The starting design is a nanobody that lays its CDR3 loop along a strand of the target, a DUF2188 domain-containing protein from Gammaproteobacteria, while its framework rests against a helix. Every structure and binding effect described here is computed rather than measured.

Target sequence: MPYFIYNIDPKKQLTYLDNNPNYREAREQARGLRAAQAEDDKGTIKIVFAQNQNEAERLLQATREAPVIGDD

Starting nanobody: DVQLVESGGGLVQPGGSLRLSCAASGDISGIDAMGWYRQAPGKQRELVATIDSYGGTTYADSVKGRFTISRDNAKNTVYLQMNSLRPEDTAVYYCNAEKLENPNINDAYWGQGTLVTVSS

Computed backbone of the complex, before any changes:
């Protein structure tokens, strides 16, 4: 079951970046991506553990649906 | 959700020492690693050190043997002990926390940065 790496921009749009079956490698990859982000880049790099890309995106969208107080 | 506050930066002579602190507050349950990144002017940010919830640590090759990351779980605070400082260690140091938001999603949070200047 892979670990998917996504960027989520401030408008909550998802961009698939990569996947990896090994968590330590996925975490190292995500840490490298976070290091390389420009200071003004407002996107968020997330790792999602899921069966496939469709499920990964479903999980990311479900997290977005959590109760939000003070949302812009 | 998670607030990270760095402290301990400053000006120090080559060969000197500094200790950085990063206190985590807010919704901190689920943090499974913390660490330090640094960015020198005009350079890409680099990972310096990490510590996970089981005490496992990693270090960039450039700081091994000189820097030590540690954690005080009671204070939700991580420390970076920086010894034998060199001019090339001059950078803004950023605290980072990795948090498991639910069983499937890992996210990251950042502090504001603290400046370390190593100069004669």
């Amino acid at each position: 079951m892979p670990y998917f790496i996504y960027n989520i921009d401030p408008k909550k749009q998802l961009t698939y970046l990569d996947n990896n079956p090994n968590y330590r490698e996925a975490r190292e990859q995500a840490r490298g991506l976070r290091a390389a982000q420009a200071e003004d880049d407002k996107g968020t790099i997330k790792i999602v553990f899921a069966q496939n890309q469709n499920e990964a995106e479903r999980l990311l969208q479900a997290t977005r649906e959590a109760p939000v107080i003070g949302d812009d | 959700d998670v607030q990270l506050v760095e402290s301990g930066g400053g000006l120090v002579q080559p060969g000197g020492s500094l200790r950085l602190s990063c206190a985590a507050s807010g919704d901190i349950s689920g943090i499974d690693a913390m660490g330090w990144y640094r960015q020198a002017p005009g350079k890409q940010r680099e990972l310096v050190a990490t510590i996970d919830s089981y005490g496992g640590t990693t270090y960039a090759d450039s700081v091994k043997g000189r820097f030590t990351i540690s954690r005080d779980n009671a204070k939700n605070t991580v420390y970076l002990q920086m010894n034998s400082l060199r001019p090339e260690d001059t950078a803004v140091y950023y605290c980072n926390a990795e948090k498991l938001e639910n069983p499937n999603i890992n996210d990251a949070y950042w502090g504001q940065g603290t400046l370390v200047t190593v100069s004669s």

Residues are numbered sequentially along each chain, without an antibody scheme. Binder Asn104 and Asn106 form backbone hydrogen bonds with target Phe49 and Ile47, and between them Ile105 lies against target Lys46, Val48, Leu59 and Leu60. Binder Glu98 forms salt bridges with target Arg31 and Arg34. Each candidate is compared with the reference, the best design so far.

## Position 31

Is valine in place of Ile31 predicted to strengthen or weaken binding? Neither; predicted binding stays about the same, and the reference stands. Neither CDR1 side chain touches the target steadily, and new contacts elsewhere, including salt bridges to target Arg27, bring no clear benefit.

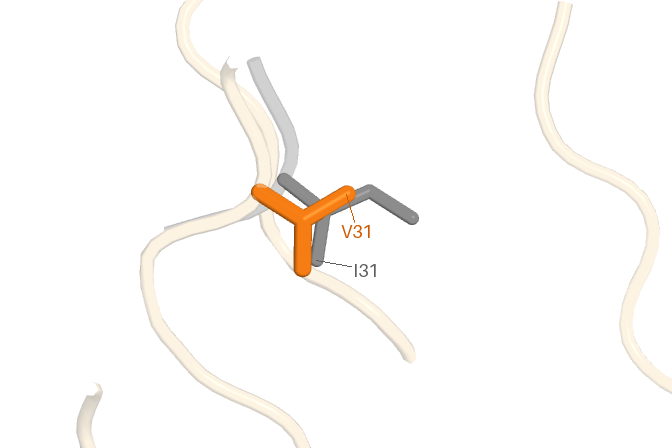
Valine in place of Ile31, with the old side chain gray and the new orange; target residues, blue in close-ups, are too distant to appear. Dashes in these pictures mark polar contacts in a single prediction; the description keeps to bonds found in a majority of the models.

## Position 98

Imagine a binder that differs only by valine in place of Glu98. How would its affinity compare? It is predicted to be far lower. Valine cannot pair with target Arg31 and Arg34 as glutamate does, which may be why this candidate has no reliable placement.

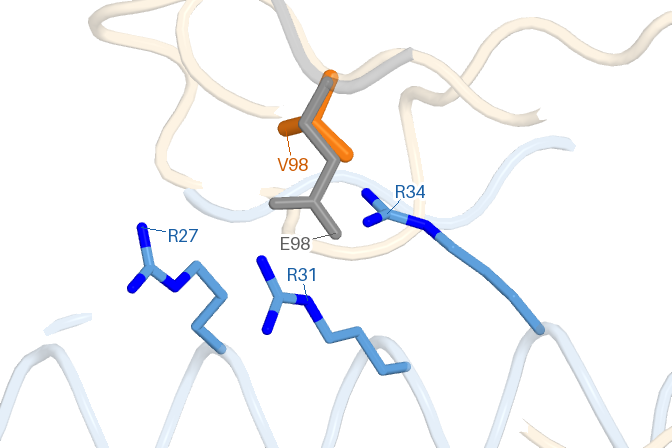
Valine in place of Glu98, overlaid on the reference pose beside target Arg27, Arg31 and Arg34.

## Position 106

How would binding shift with isoleucine in place of Asn106? It is predicted to strengthen greatly, and this candidate becomes the reference. Isoleucine keeps the backbone bond and packing with target Ile47 and also reaches Tyr23 and Arg27, whose ring and aliphatic stem probably suit a hydrophobic neighbour. Binder Asp32 gains bonds to those two residues, although binder Asn102 loses its hydrogen bond to target Thr63.

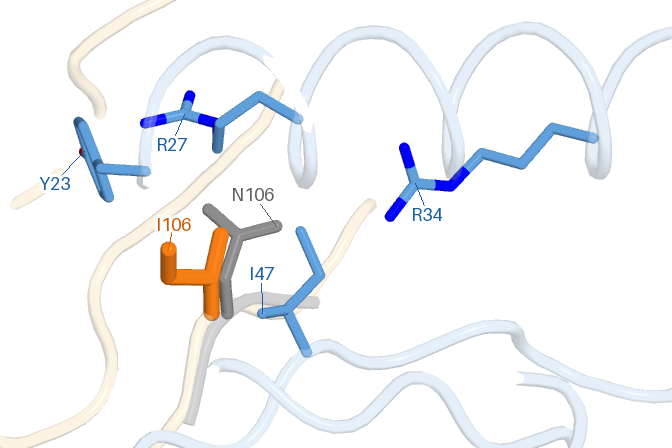
Isoleucine in place of Asn106, with target Tyr23, Arg27, Arg34 and Ile47.

## Position 103

What verdict does isoleucine in place of Pro103 earn? Neutral; predicted binding is flat, and proline stays. Either residue only grazes target Phe49, so the added hydrophobic surface seems to have little to meet.

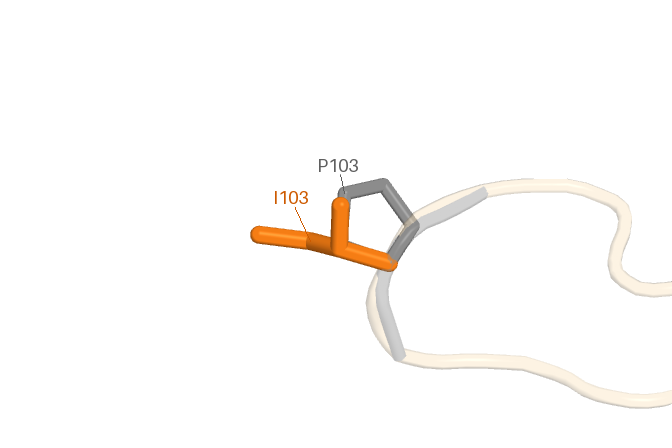
Isoleucine in place of Pro103, with no target residue near enough to draw.

## Positions 103, 105 and 106

Does a candidate with phenylalanine in place of Pro103, valine in place of Ile105 and threonine in place of Ile106 retain less affinity? Yes, it is predicted to retain far less. Phenylalanine finds no steady partner, valine keeps target Val48 but loses Leu60, and threonine keeps only the backbone bond to target Ile47. Reduced packing is a plausible cause, though no single mutation can be blamed.

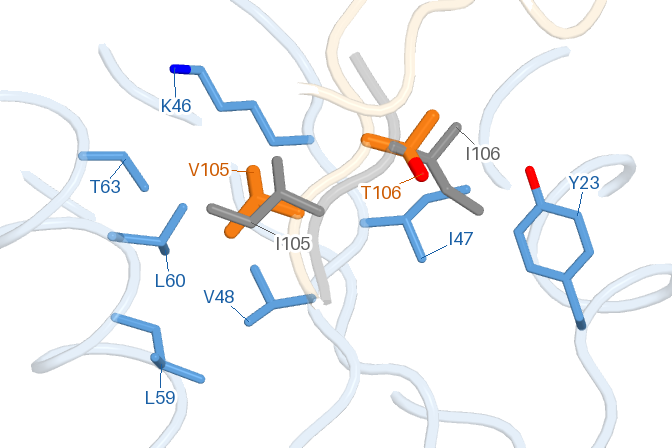
Valine and threonine in place of Ile105 and Ile106, with target residues including Tyr23, Ile47, Val48 and Leu60.

## Position 98

Does glutamine in place of Glu98 reduce binding? Yes, predicted binding falls sharply. In the reference, glutamate pairs with target Arg27, Arg31 and Arg34. Glutamine is similar in size but neutral, and yields no dependable pose, suggesting that this cluster needs a negative charge.

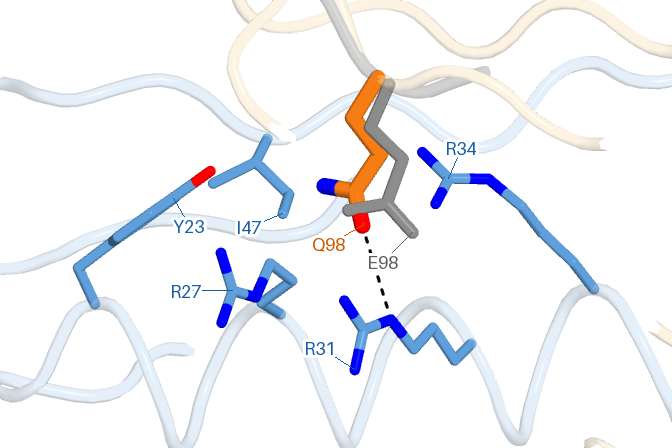
Glutamine in place of Glu98, with target Tyr23, Arg27, Arg31, Arg34 and Ile47.

## Position 107

Is tyrosine in place of Asp107 predicted to strengthen or weaken binding? It is predicted to weaken it greatly. Aspartate lies against target Lys46 and forms a salt bridge with it. Tyrosine loses the bridge while touching both Lys46 and Thr44 on the target, so its ring may be too bulky to sit well despite the extra contact.

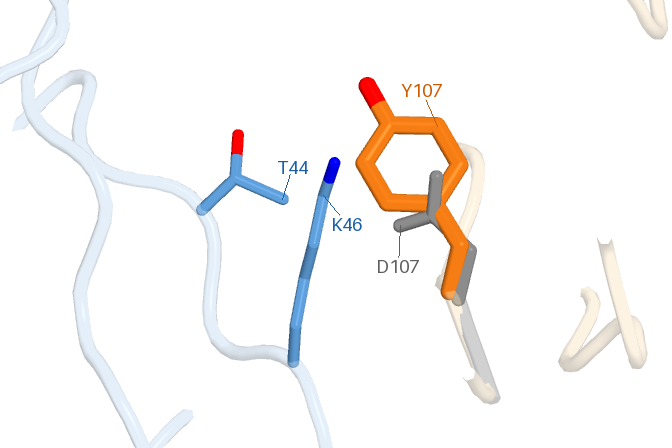
Tyrosine in place of Asp107, with target Thr44 and Lys46.

## Position 107

Suppose the only mutation is proline in place of Asp107. How would affinity compare? It is computed to be far below the reference. Proline still touches target Lys46, without a salt bridge, and binder Glu98 loses its bridge to target Arg27. The rigid ring may distort the loop where it pairs with the target strand.

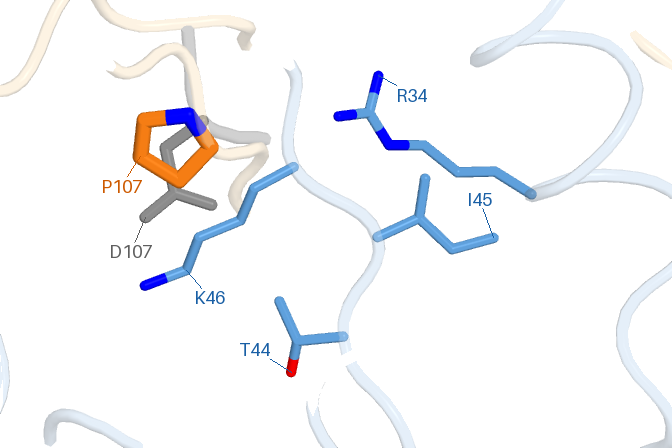
Proline in place of Asp107, with target Arg34, Thr44, Ile45 and Lys46.

## Position 107

How would binding shift if the binder took on tryptophan in place of Asp107? It is expected to weaken greatly. Tryptophan trades the salt bridge for packing against target Lys46 and Thr63. As with tyrosine, the likely lesson is that a large aromatic fits poorly here.

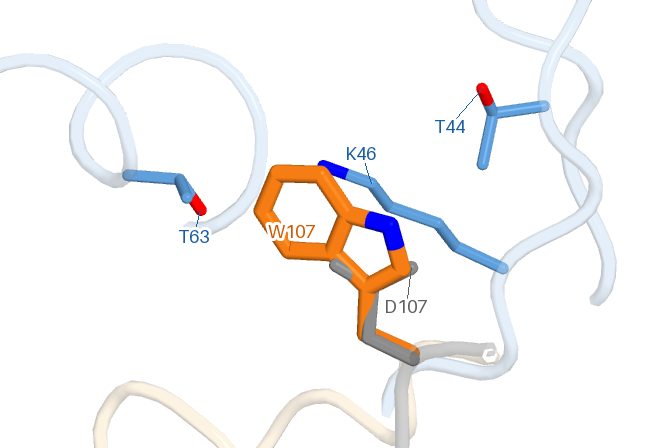
Tryptophan in place of Asp107, with target Thr44, Lys46 and Thr63.

## Position 98

What is the verdict on aspartate in place of Glu98? Unfavourable; predicted binding drops steeply. The shorter acid still bridges to target Arg31 and Arg34, but no longer to Arg27. Despite some new contacts, binder Tyr37, Arg45 and Leu47 each lose one with the helix, suggesting that reach matters as well as charge.

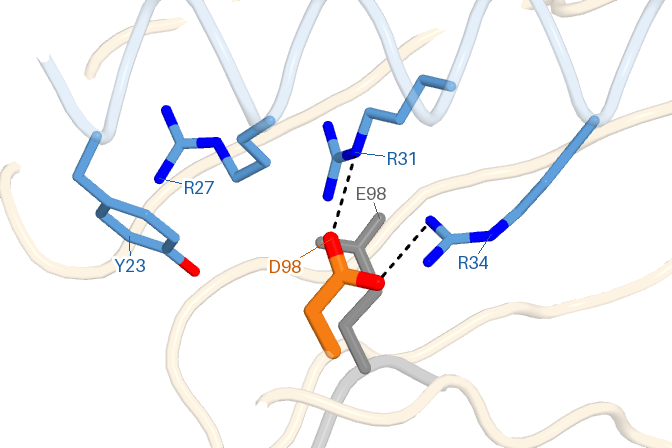
Aspartate in place of Glu98, with target Tyr23, Arg27, Arg31 and Arg34.

## Position 105

Does a candidate with asparagine in place of Ile105 retain less affinity? Yes, far less is predicted. Isoleucine rests on target Val48 and Leu60, whereas the asparagine candidate cannot be placed with confidence. A polar amide probably matches this hydrophobic patch poorly.

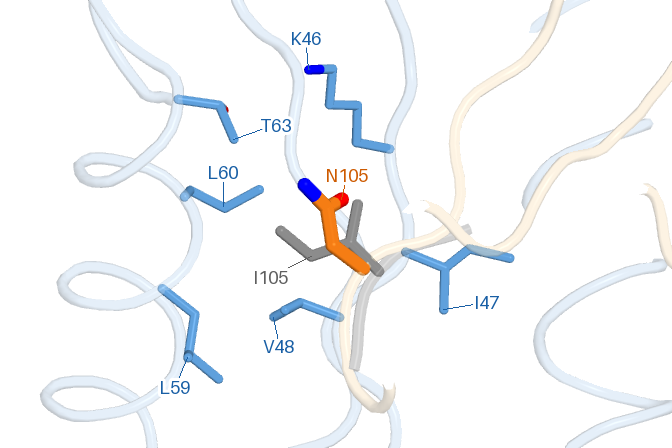
Asparagine in place of Ile105, with target residues including Val48, Leu59 and Leu60.

## Position 32

Does tryptophan in place of Asp32 reduce binding? Yes, it reduces predicted binding. Aspartate offers a hydrogen bond to target Tyr23 and a salt bridge to Arg27, while tryptophan merely leans on Tyr23. Binder Glu98 also loses its bridge to that arginine, so poorer charge pairing may be responsible.

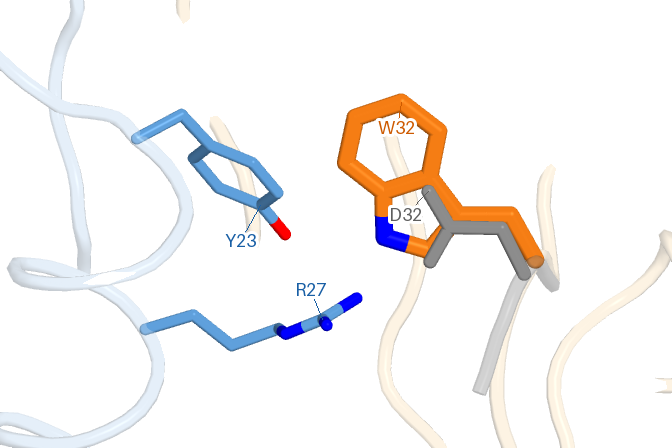
Tryptophan in place of Asp32, with target Tyr23 and Arg27.

## Positions 96, 104 and 107

Are lysine in place of Asn96, glutamine in place of Asn104 and serine in place of Asp107 together predicted to strengthen or weaken binding? They are predicted to weaken it greatly, and no trustworthy pose emerges. The original residues respectively skim target Arg34, bond to Phe49 and pair with Lys46. Lysine might be repelled by the target arginines, but the three effects cannot be separated.

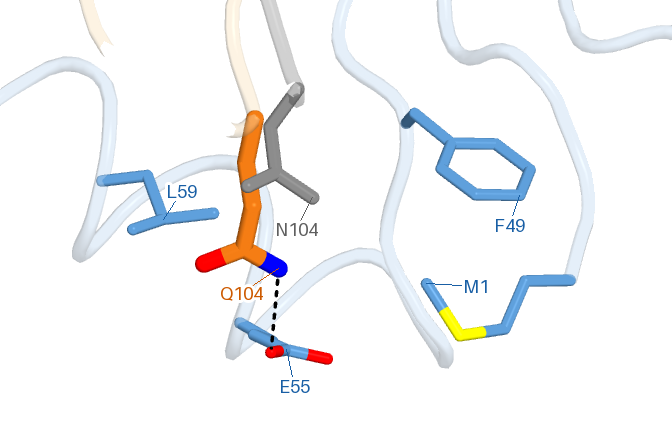
Glutamine in place of Asn104, with target Met1, Phe49, Glu55 and Leu59.

## Position 105

Picture the reference with leucine in place of Ile105. How would its affinity compare? Predicted affinity is roughly unchanged, and isoleucine stays. Leucine meets target Lys46 and Thr63 instead of Val48 and Leu60, so a similarly sized hydrophobic residue can apparently find equivalent packing.

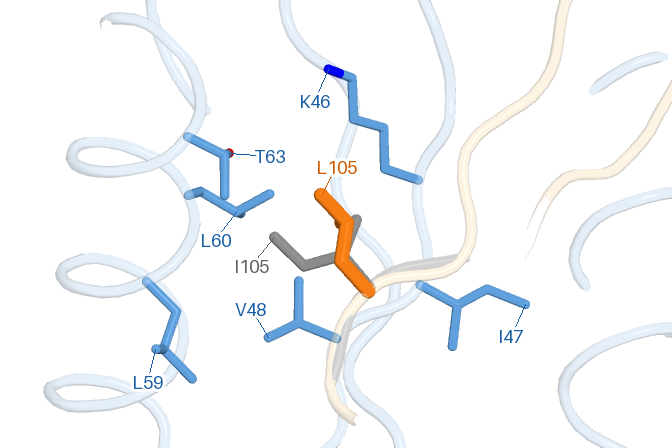
Leucine in place of Ile105, with target residues including Lys46, Val48, Leu60 and Thr63.

## Positions 31, 101 and 104

How would binding shift with valine in place of Ile31, leucine in place of Glu101 and arginine in place of Asn104? It is predicted to strengthen, and all three enter the reference. Arginine preserves the hydrogen bonds to target Phe49, adds packing there and forms a salt bridge with target Glu55. Leucine reaches target Thr63, where glutamate had no steady partner. Valine remains out of contact and was neutral alone, so the gain plausibly comes from one or both of the others.

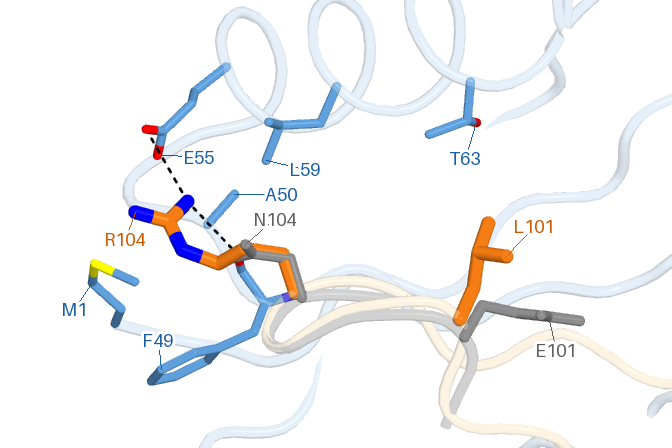
Arginine and leucine in place of Asn104 and Glu101, with target residues including Phe49, Glu55, Leu59 and Thr63.

## Positions 96, 101 and 104

What verdict goes to glutamine in place of Asn96, tyrosine in place of Leu101 and lysine in place of Arg104? Unfavourable; computed binding is far weaker. Glutamine still skims target Arg34, and tyrosine still meets Thr63. Lysine keeps the bridge to target Glu55 but loses packing and one hydrogen bond with Phe49, while binder Ile105 leaves target Leu60. Arginine may offer more than charge, though this candidate does not isolate it.

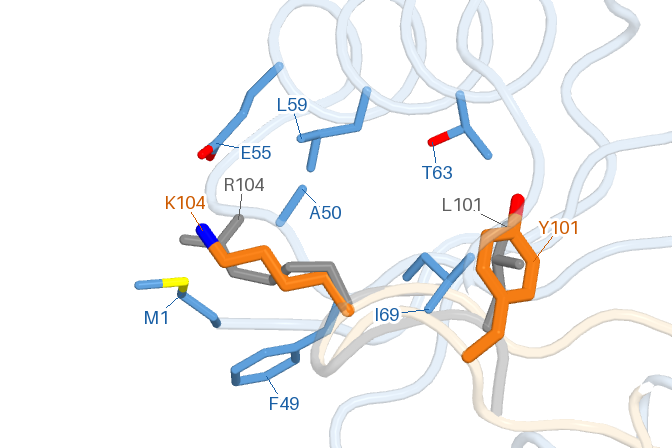
Lysine and tyrosine in place of Arg104 and Leu101, with target residues including Phe49, Glu55, Leu59 and Thr63.

## Position 107

Does a candidate with threonine in place of Asp107 retain less affinity? No, it is predicted to hold more, and it becomes the reference. Threonine touches target Lys46 without a salt bridge, so that bridge appears dispensable. Binder Gln39 gains a hydrogen bond to target Glu39, while binder Leu101 and Ile106 lose packing with target Thr63 and Ile47. These contacts do not clearly explain the gain; a small, beta-branched residue may favour the extended backbone.

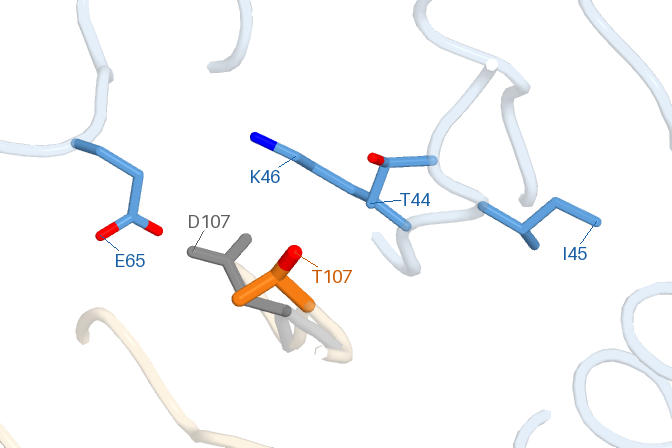
Threonine in place of Asp107, with target Thr44, Ile45, Lys46 and Glu65.

## Position 109

Does glutamate in place of Tyr109 reduce binding? No, predicted binding holds about level, and tyrosine stays. Neither side chain has a lasting target contact, which probably explains why such different chemistry is tolerated.

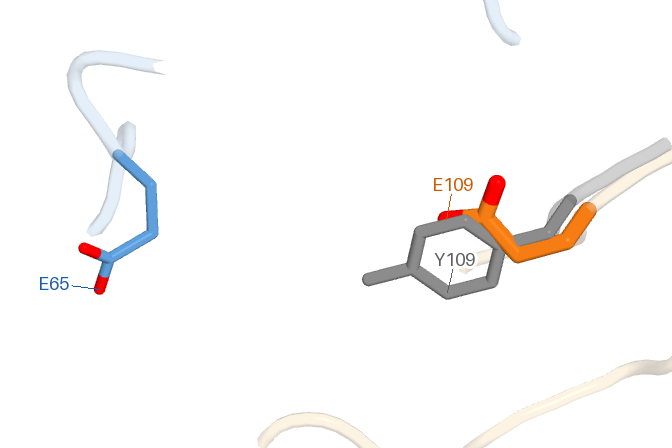
Glutamate in place of Tyr109, with target Glu65.

## The resulting design

The best design carries Val31, Leu101, Arg104, Ile106 and Thr107. It has a confidently modelled interface and is predicted to bind far better than the start.

Final nanobody: DVQLVESGGGLVQPGGSLRLSCAASGDISGVDAMGWYRQAPGKQRELVATIDSYGGTTYADSVKGRFTISRDNAKNTVYLQMNSLRPEDTAVYYCNAEKLLNPRIITAYWGQGTLVTVSS

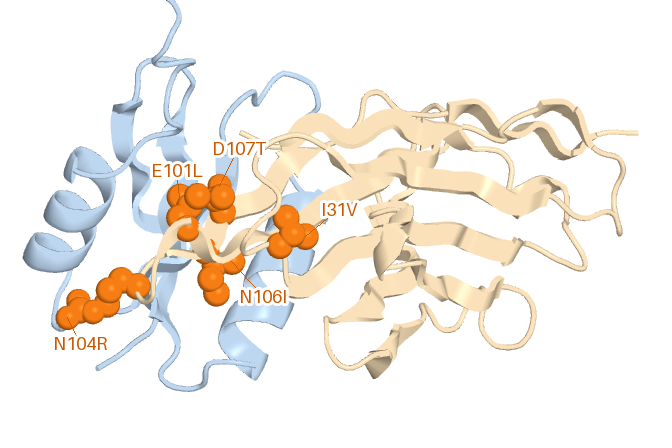
The whole final complex, with the target pale blue, the binder pale orange and side chains that differ from the start as orange spheres.

What does this target want from a binder? At its arginine-rich helix, the predictions favour acidic binder residues: glutamate at 98, apparently for both charge and reach, supported by aspartate at 32 and the surrounding framework contacts. Along its strand, they favour backbone pairing from binder positions 104 and 106, with isoleucine at 106, isoleucine or leucine at 105 and compact threonine at 107. Arginine at 104, facing target Glu55, is favoured in combination with leucine at 101.

The predictions argue against neutralising or shortening binder Glu98, and against asparagine at 105, tryptophan at 32, or a large aromatic or proline at 107. The single mutations at binder positions 31, 103 and 109, which scarcely reach the target, make little predicted difference.